Designing a minibinder for an OsmC family protein

How does a small helical protein grip a surface where charged and oily side chains lie side by side? This site on an OsmC family protein from Campylobacterota mixes arginines and acidic residues with aliphatic and aromatic ones. Covering nonpolar surface is generally favorable, but taking water away from a charge is costly unless a polar partner replaces it.

Target sequence: MTISLDYLGDNKFKAKTGEYAFLINANEITPVEYFAAGILGCTGIDIAAFAERDGYELRDYSVEGEIERRMEPPVKFESLHIIYRFSGRFDPVRARRYVLSSLESYCTTVNSIRDSVKISYSIIYNGETIVEKEEILSGCDTERPHLEDGFDGVCCRS

Starting binder, 93 residues: GKEELEELMRKFSYFFIFFDFVMLYFPGDEKLLKEIKRKAKKLYKLFYKFTKKNGIDTEEELGNVTLEEFMKMSFKEMSDYMTKMMSILVNAQ

Predicted complex (target, then binder):
Amino acid sequence: MTISLDYLGDNKFKAKTGEYAFLINANEITPVEYFAAGILGCTGIDIAAFAERDGYELRDYSVEGEIERRMEPPVKFESLHIIYRFSGRFDPVRARRYVLSSLESYCTTVNSIRDSVKISYSIIYNGETIVEKEEILSGCDTERPHLEDGFDGVCCRS
Amino acid sequence: GKEELEELMRKFSYFFIFFDFVMLYFPGDEKLLKEIKRKAKKLYKLFYKFTKKNGIDTEEELGNVTLEEFMKMSFKEMSDYMTKMMSILVNAQ
Repeated sequence: MTISLDYLGDNKFKAKTGEYAFLINANEITPVEYFAAGILGCTGIDIAAFAERDGYELRDYSVEGEIERRMEPPVKFESLHIIYRFSGRFDPVRARRYVLSSLESYCTTVNSIRDSVKISYSIIYNGETIVEKEEILSGCDTERPHLEDGFDGVCCRS
Repeated sequence: GKEELEELMRKFSYFFIFFDFVMLYFPGDEKLLKEIKRKAKKLYKLFYKFTKKNGIDTEEELGNVTLEEFMKMSFKEMSDYMTKMMSILVNAQ
């Protein structure tokens, strides 16, 4: 994957990826905001893909991020709280399953930052909060599950 | 107890993460599919050991599916069945 940006002046870039191009106008939407949208979009698409795979429809689906930034060097995201909202005709356990499957295995952007950004999530399913600001299973202070370790190589200490 | 329930729910969560990963990226990998079956068998046994010990009625939601019948399920059927198991654990919380 190659992404290139050509500077056009006035805080604008023409971005190209494969056969598509788009304008980044930093006077309107900052690169940090594009980064945040990229994280939310990456995980958000995973949930939609899992539901479609299993024959379920998601309705009124949105993803929101609440970000705390460190404003002293090194400047970074300190925490990211991701809020998933959707309706569907399946068990709430499955709703939680899809979110965790994205956050722990599939989301490239979350996987790229989980070691330095404190990530938590909430799920509002069919208008009810079924998860309220829980930390991901393998966050900053834990090792990620290995493919072959499943249950046995996990961070959870009793 | 409460700690045993939380540990079992955590094991189900890690199983689903593993299952969803394998089925999306490596659905034809026989070693990984065998590993899914091995993990599922272990959880079936732990689940029924826990529910019997704690007097939790599972028949209405899960029926009377034997281990042999469970192991013969398709991966989709197994995943759906295990989602019901997890729902019972969450409701027991």

Every structure and outcome here comes from computation, and no affinity has been measured. Each trial is compared with the baseline, the best design so far, and its mutations carry forward only if it ranks better. Mutations are always in the binder.

What does S13D/T83V do to the starting design?

Result: It ranks far better and becomes the baseline. On helix 1, D13 turns serine's hydrogen bond to target R96 into a salt bridge and also meets target L100. On helix 4, V83 gives up threonine's hydrogen bond to target R97 but stays against target V93. Charge pairing and a better nonpolar match may both contribute.

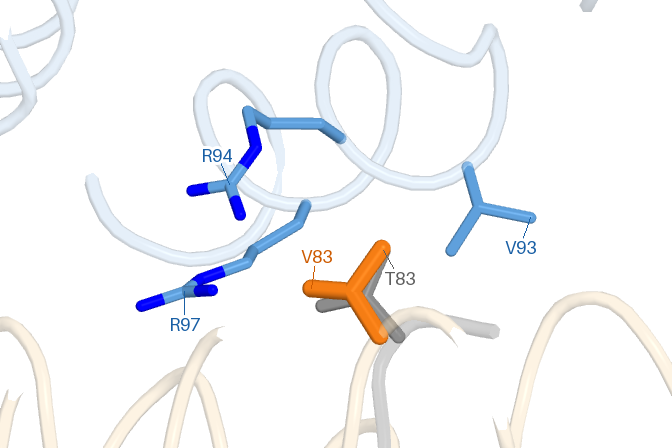
T83V near target V93, R94 and R97, with the old side chain gray, the new one orange and target residues blue. These views use one predicted model apiece and draw its polar contacts as dashes; some don't hold up in repeat predictions, and the text doesn't count them.

How does F16K/I17L, both on helix 1, fare?

Result: It underperforms severely in silico. In the baseline, F16 lies against target R97, and I17 against target L100, E104 and V154. The variant cannot be placed reliably, so its contacts are unknown, though lysine beside arginine suggests repulsion.

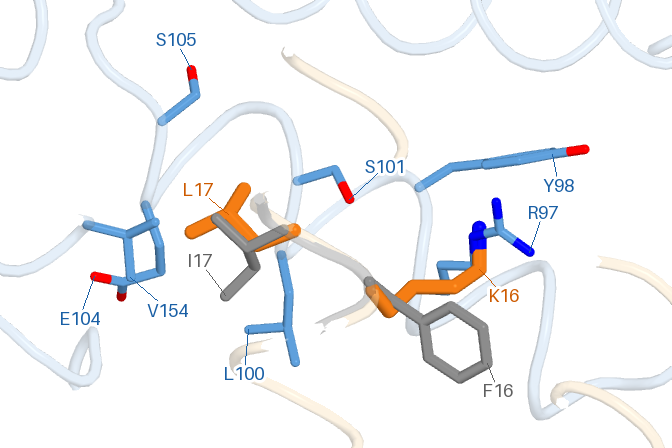
F16K/I17L laid onto the baseline pose, near target R97, L100 and E104.

What about Y14Q/V90I, on helices 1 and 4?

Result: Predicted binding is worse. Y14 rests on target L137, L147 and F151, whereas Q14 only grazes target D149. Position 90 skims target V93 either way, making the lost aromatic packing the likelier cause.

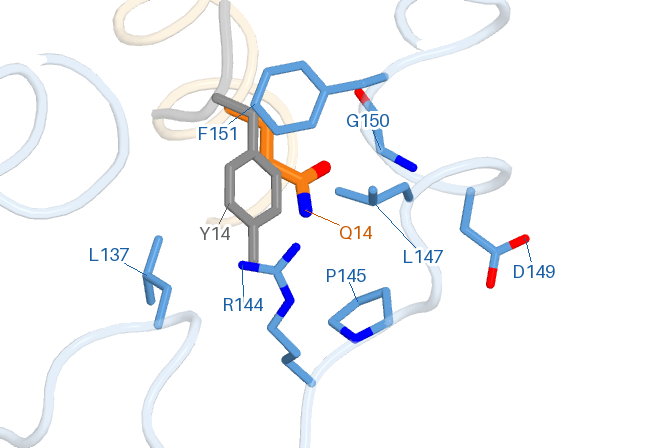
Y14Q near target L137, L147, D149 and F151.

Where does D20W/M86Q, on the same two helices, rank?

Result: It ranks far worse. D20 forms salt bridges with target R53 and R97 and a hydrogen bond to target S101, while M86 covers target V93. No dependable pose emerges for the variant. Bulky, uncharged tryptophan probably disrupts that polar network, although M86Q may share the blame.

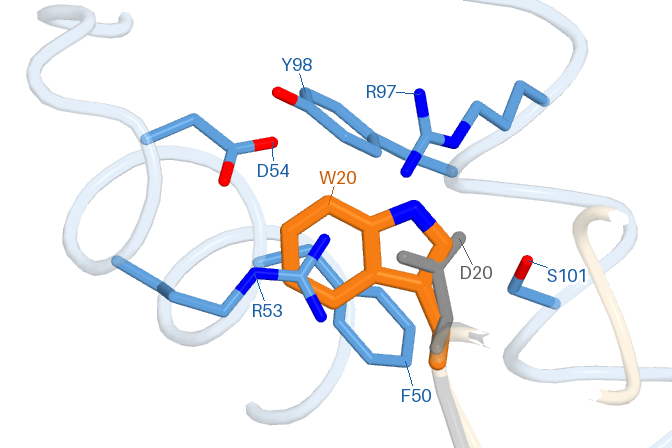
D20W laid onto the baseline pose, near target R53, R97 and S101.

What happens with D20A/K42D, on helices 1 and 2?

Result: This pair is also predicted to bind far worse. Its placement is again uncertain. Alanine removes the partner of two target arginines, and D42 puts an acid where lysine touches target D149. With both large and small replacements faring badly, D20's carboxylate appears important, though neither trial isolates it.

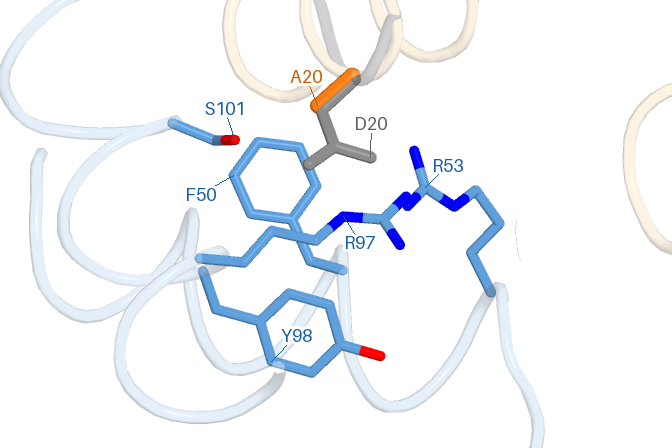
D20A laid onto the baseline pose, near target R53, R97 and S101.

How does F19Y/L24I, on helix 1, compare?

Result: The ranking is essentially unchanged. Either ring at position 19 only brushes target R97. I24 keeps leucine's contact with target F50 and adds target Y106, consistent with one midsized nonpolar residue standing in for another.

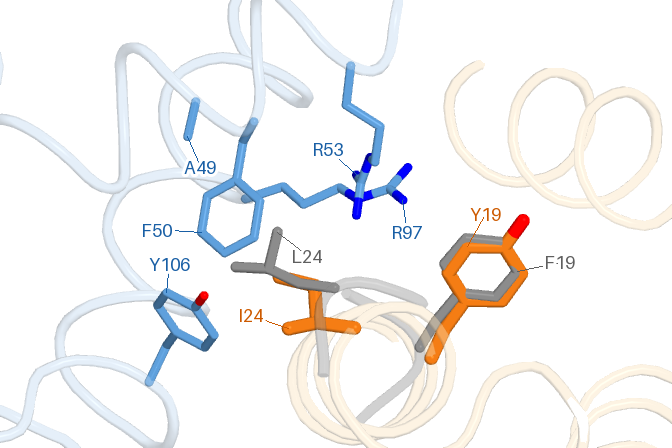
F19Y/L24I near target F50, R97 and Y106.

What comes of R10L/I17T, also on helix 1?

Result: It roughly ties the baseline. L10 removes a positive charge near target R96, keeps contact with target L137 and reaches target L147. T17 stays on target L100 and E104, trading target V154 for S101 and a backbone hydrogen bond with S105. Gains and losses may cancel.

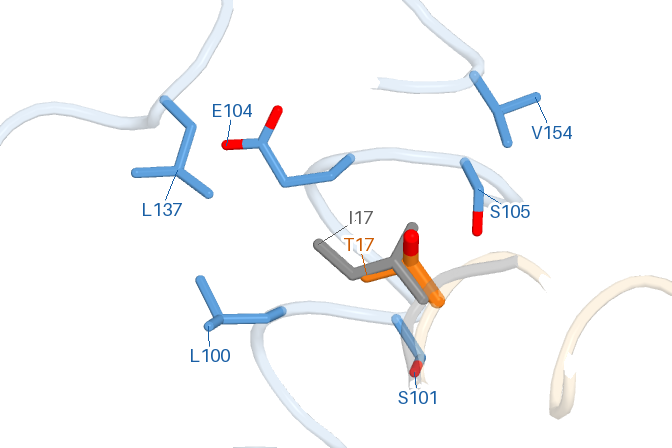
I17T near target L100, S101, E104 and S105.

How does K42I/Y81F, on helices 2 and 4, perform?

Result: It ranks about the same. I42 retains contact with target D149 and adds target F151, to no evident benefit. Neither residue at position 81 consistently touches the target.

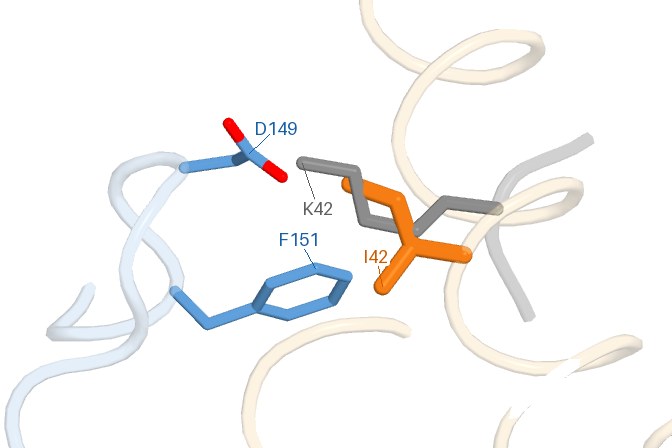
K42I near target D149 and F151.

What is the effect of F16D/L24W, on helix 1?

Result: Predicted binding is far worse. D16 gains a salt bridge to target R97, but loses the ring that can lie flat against an arginine. W24 leaves target F50 for R53 and Y106. The missing ring, tryptophan's bulk or both may outweigh the new charge pair.

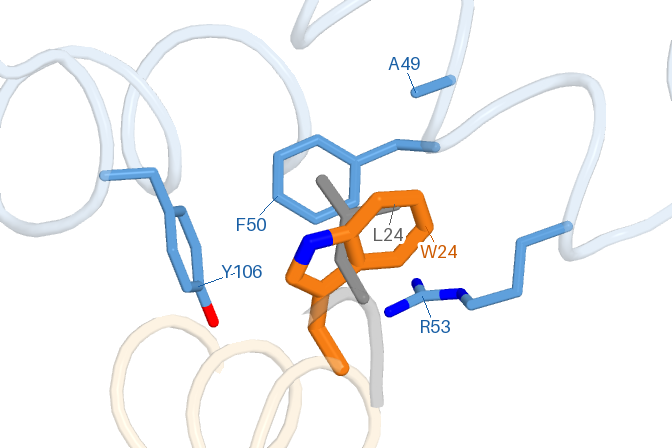
L24W near target F50, R53 and Y106.

And K42H/V83A, on helices 2 and 4?

Result: It underperforms by a wide margin in silico. H42 stays against target D149 and adds a hydrogen bond to it, while A83 loses target V93 and scarcely reaches target R94. Alanine is plausibly too short to preserve this nonpolar contact.

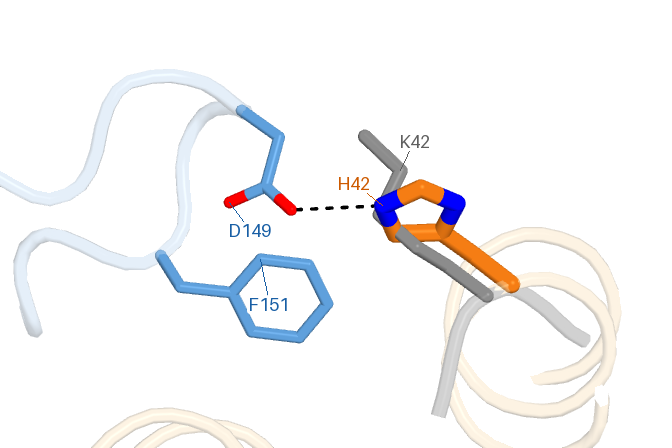
K42H near target D149 and F151.

What follows from F19Y/F26A, on helix 1 and the adjoining loop?

Result: It outperforms the baseline in silico, and both mutations carry forward. Y19 lightly touches target R53 as well as R97, and binder M23 now leans on R53. Position 26 has no lasting target contact before or after. Since F19Y brings no gain alongside L24I, the loop change may help indirectly, but the contacts do not settle this.

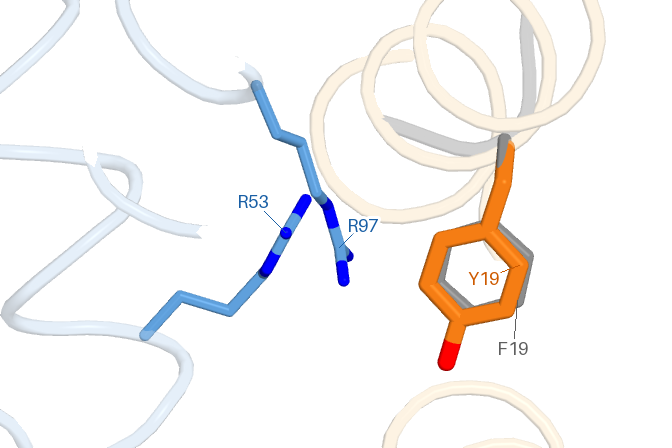
F19Y near target R53 and R97.

How does L24V/K39Y, on helices 1 and 2, turn out?

Result: It ranks worse. The shorter V24 keeps target Y106 but loses target F50. K39 hydrogen-bonds to the backbone of target G150 and lies along target F151, whereas Y39 merely grazes target L147 and E148. Either loss could matter.

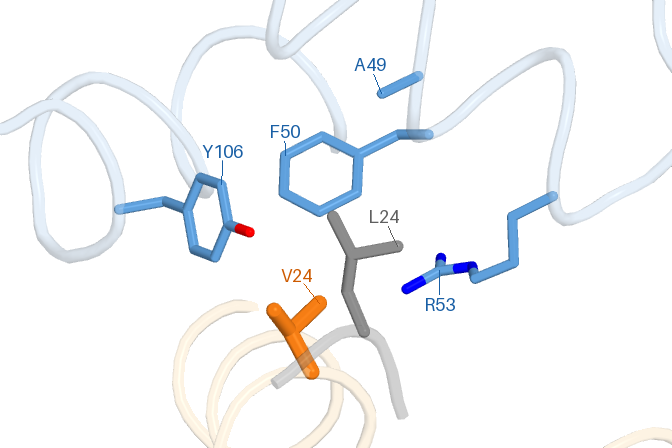
L24V near target A49, F50 and Y106.

What about L24F/K39R at the same positions?

Result: Predicted binding holds about level. F24 keeps target F50 and Y106 and adds target A49. R39 gives up target F151 but hydrogen-bonds to the backbones of target D149 and G150. Both replacements seem to preserve the original roles.

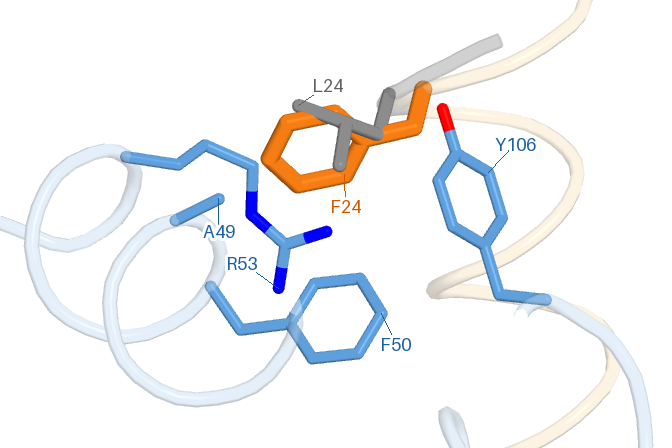
L24F near target A49, F50 and Y106.

Where does F21K/N91K, on helices 1 and 4, land?

Result: It ranks better and becomes the baseline. F21 hardly engages target S105 and Y106, but K21 forms a salt bridge with target D46 and rests against target F50 and Y106. Binder Y25 also gains a hydrogen bond to that aspartate. Lysine's hydrocarbon stem and charged tip seem suited to this mixed patch. Position 91 makes no stable contact either way, though an indirect contribution remains possible.

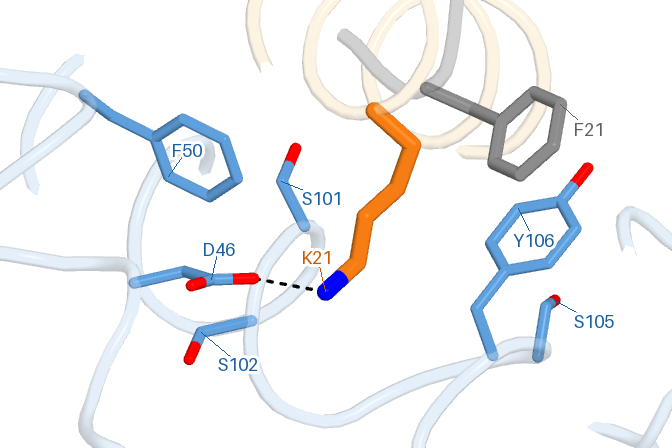
F21K near target D46, F50 and Y106.

What does D13N/S87T, on helices 1 and 4, change?

Result: The design is predicted to bind far worse. N13 still touches target L100 but loses the salt bridge to target R96, while T87 turns a glancing contact with target D91 into a hydrogen bond. Asparagine is nearly aspartate's shape, so this result, like the first trial, points to the charge at position 13.

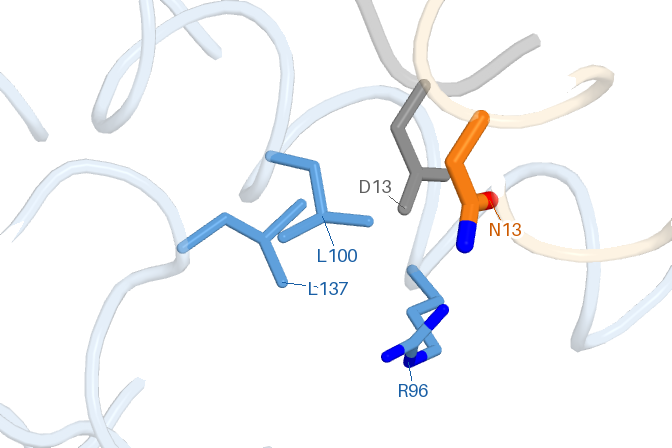
D13N near target R96, L100 and L137.

How does R10A/K42R, on helices 1 and 2, fare?

Result: It underperforms in silico. Position 10 exchanges target L137 for L147, and position 42 goes from no regular contact to brushing target D149. The earlier, tolerated leucine at position 10 keeps target L137, so side-chain reach may matter more than charge here.

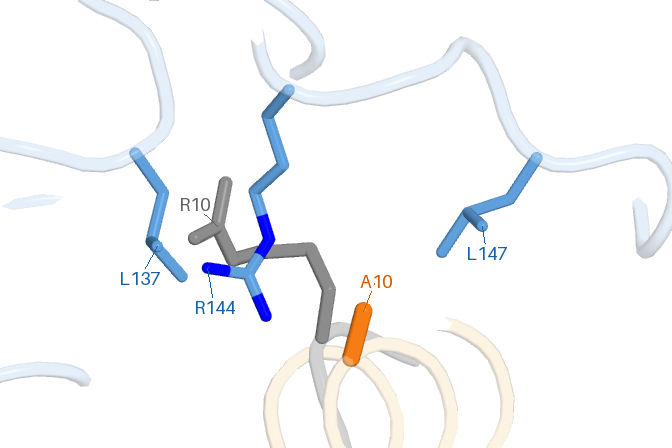
R10A near target L137, R144 and L147.

What happens with F18L/L43E, again on helices 1 and 2?

Result: The pair ranks worse. F18 only skims target Y106, L18 settles against target F151, and position 43 has no sustained target contact in either form. These contacts do not explain the decline. Glutamate in place of leucine might disturb the binder's own packing.

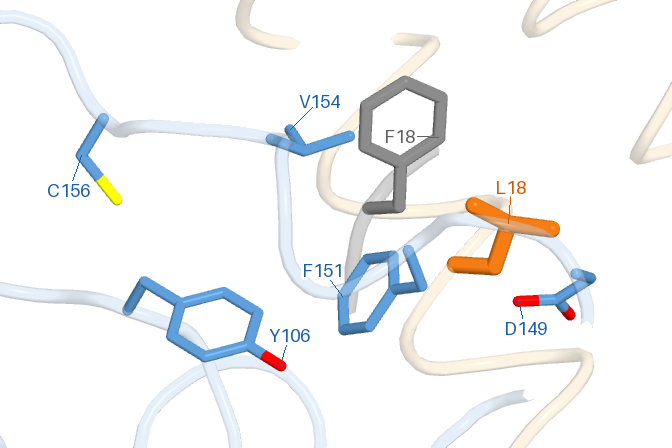
F18L near target Y106 and F151.

How does K21Y/S87R, on helices 1 and 4, compare?

Result: It is predicted to bind worse. Y21 loses lysine's salt bridge to target D46 and its packing against target F50, sitting only loosely by target S105, Y106 and V154. R87 gains a salt bridge to target D91, which apparently does not compensate.

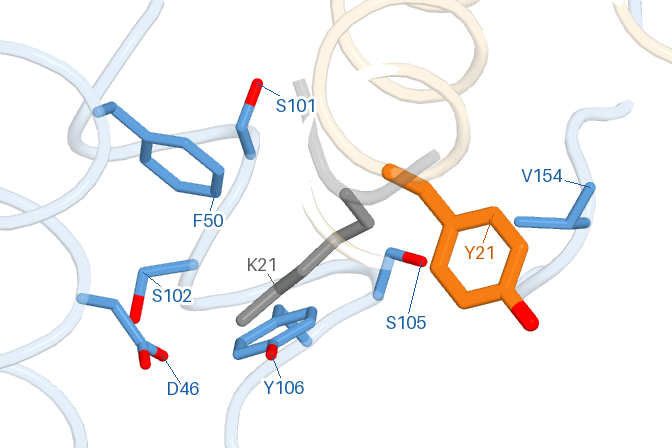
K21Y near target D46, F50 and Y106.

The best design overall carries S13D/F19Y/F21K/F26A/T83V/N91K. It ranks far better than the start, and its interface is predicted with confidence.

Final sequence: GKEELEELMRKFDYFFIFYDKVMLYAPGDEKLLKEIKRKAKKLYKLFYKFTKKNGIDTEEELGNVTLEEFMKMSFKEMSDYMVKMMSILVKAQ

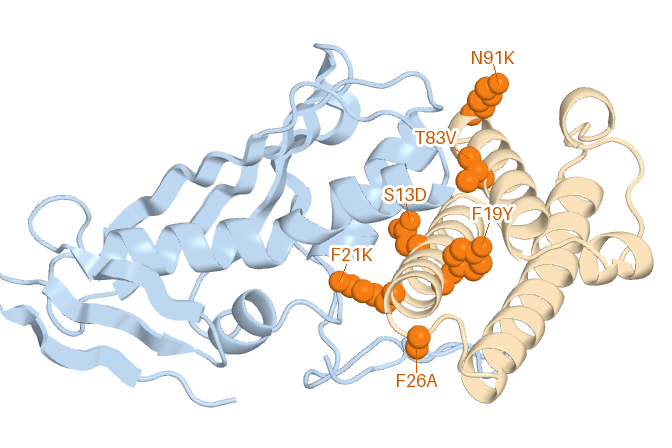
The final complex, with the target pale blue, the binder pale orange and side chains that differ from the start as orange spheres.

What does this target want from a binder? The predictions favor precisely placed charges along helix 1: aspartate at 13 for target R96, aspartate at 20 for target R53 and R97, and lysine at 21 for target D46. Around these, they favor aromatic rings at 14 and 16, enough length at 10 to reach target L137, and leucine, isoleucine or phenylalanine at 24 against target F50. Binder I17 covers target L100 and E104. On helix 4, V83 and M86 cover target V93, while S79 and D80, never varied, pair with target R97 and R94 respectively.

Because mutations come in pairs, each single-position preference is an inference. Within that limit, the predictions disfavor removing the charge at 13, 20 or 21, replacing the ring at 14 or 16 with a polar or charged side chain, shrinking 83 to alanine, and putting valine or tryptophan at 24. They favor keeping these established contacts over trading them for a new salt bridge elsewhere.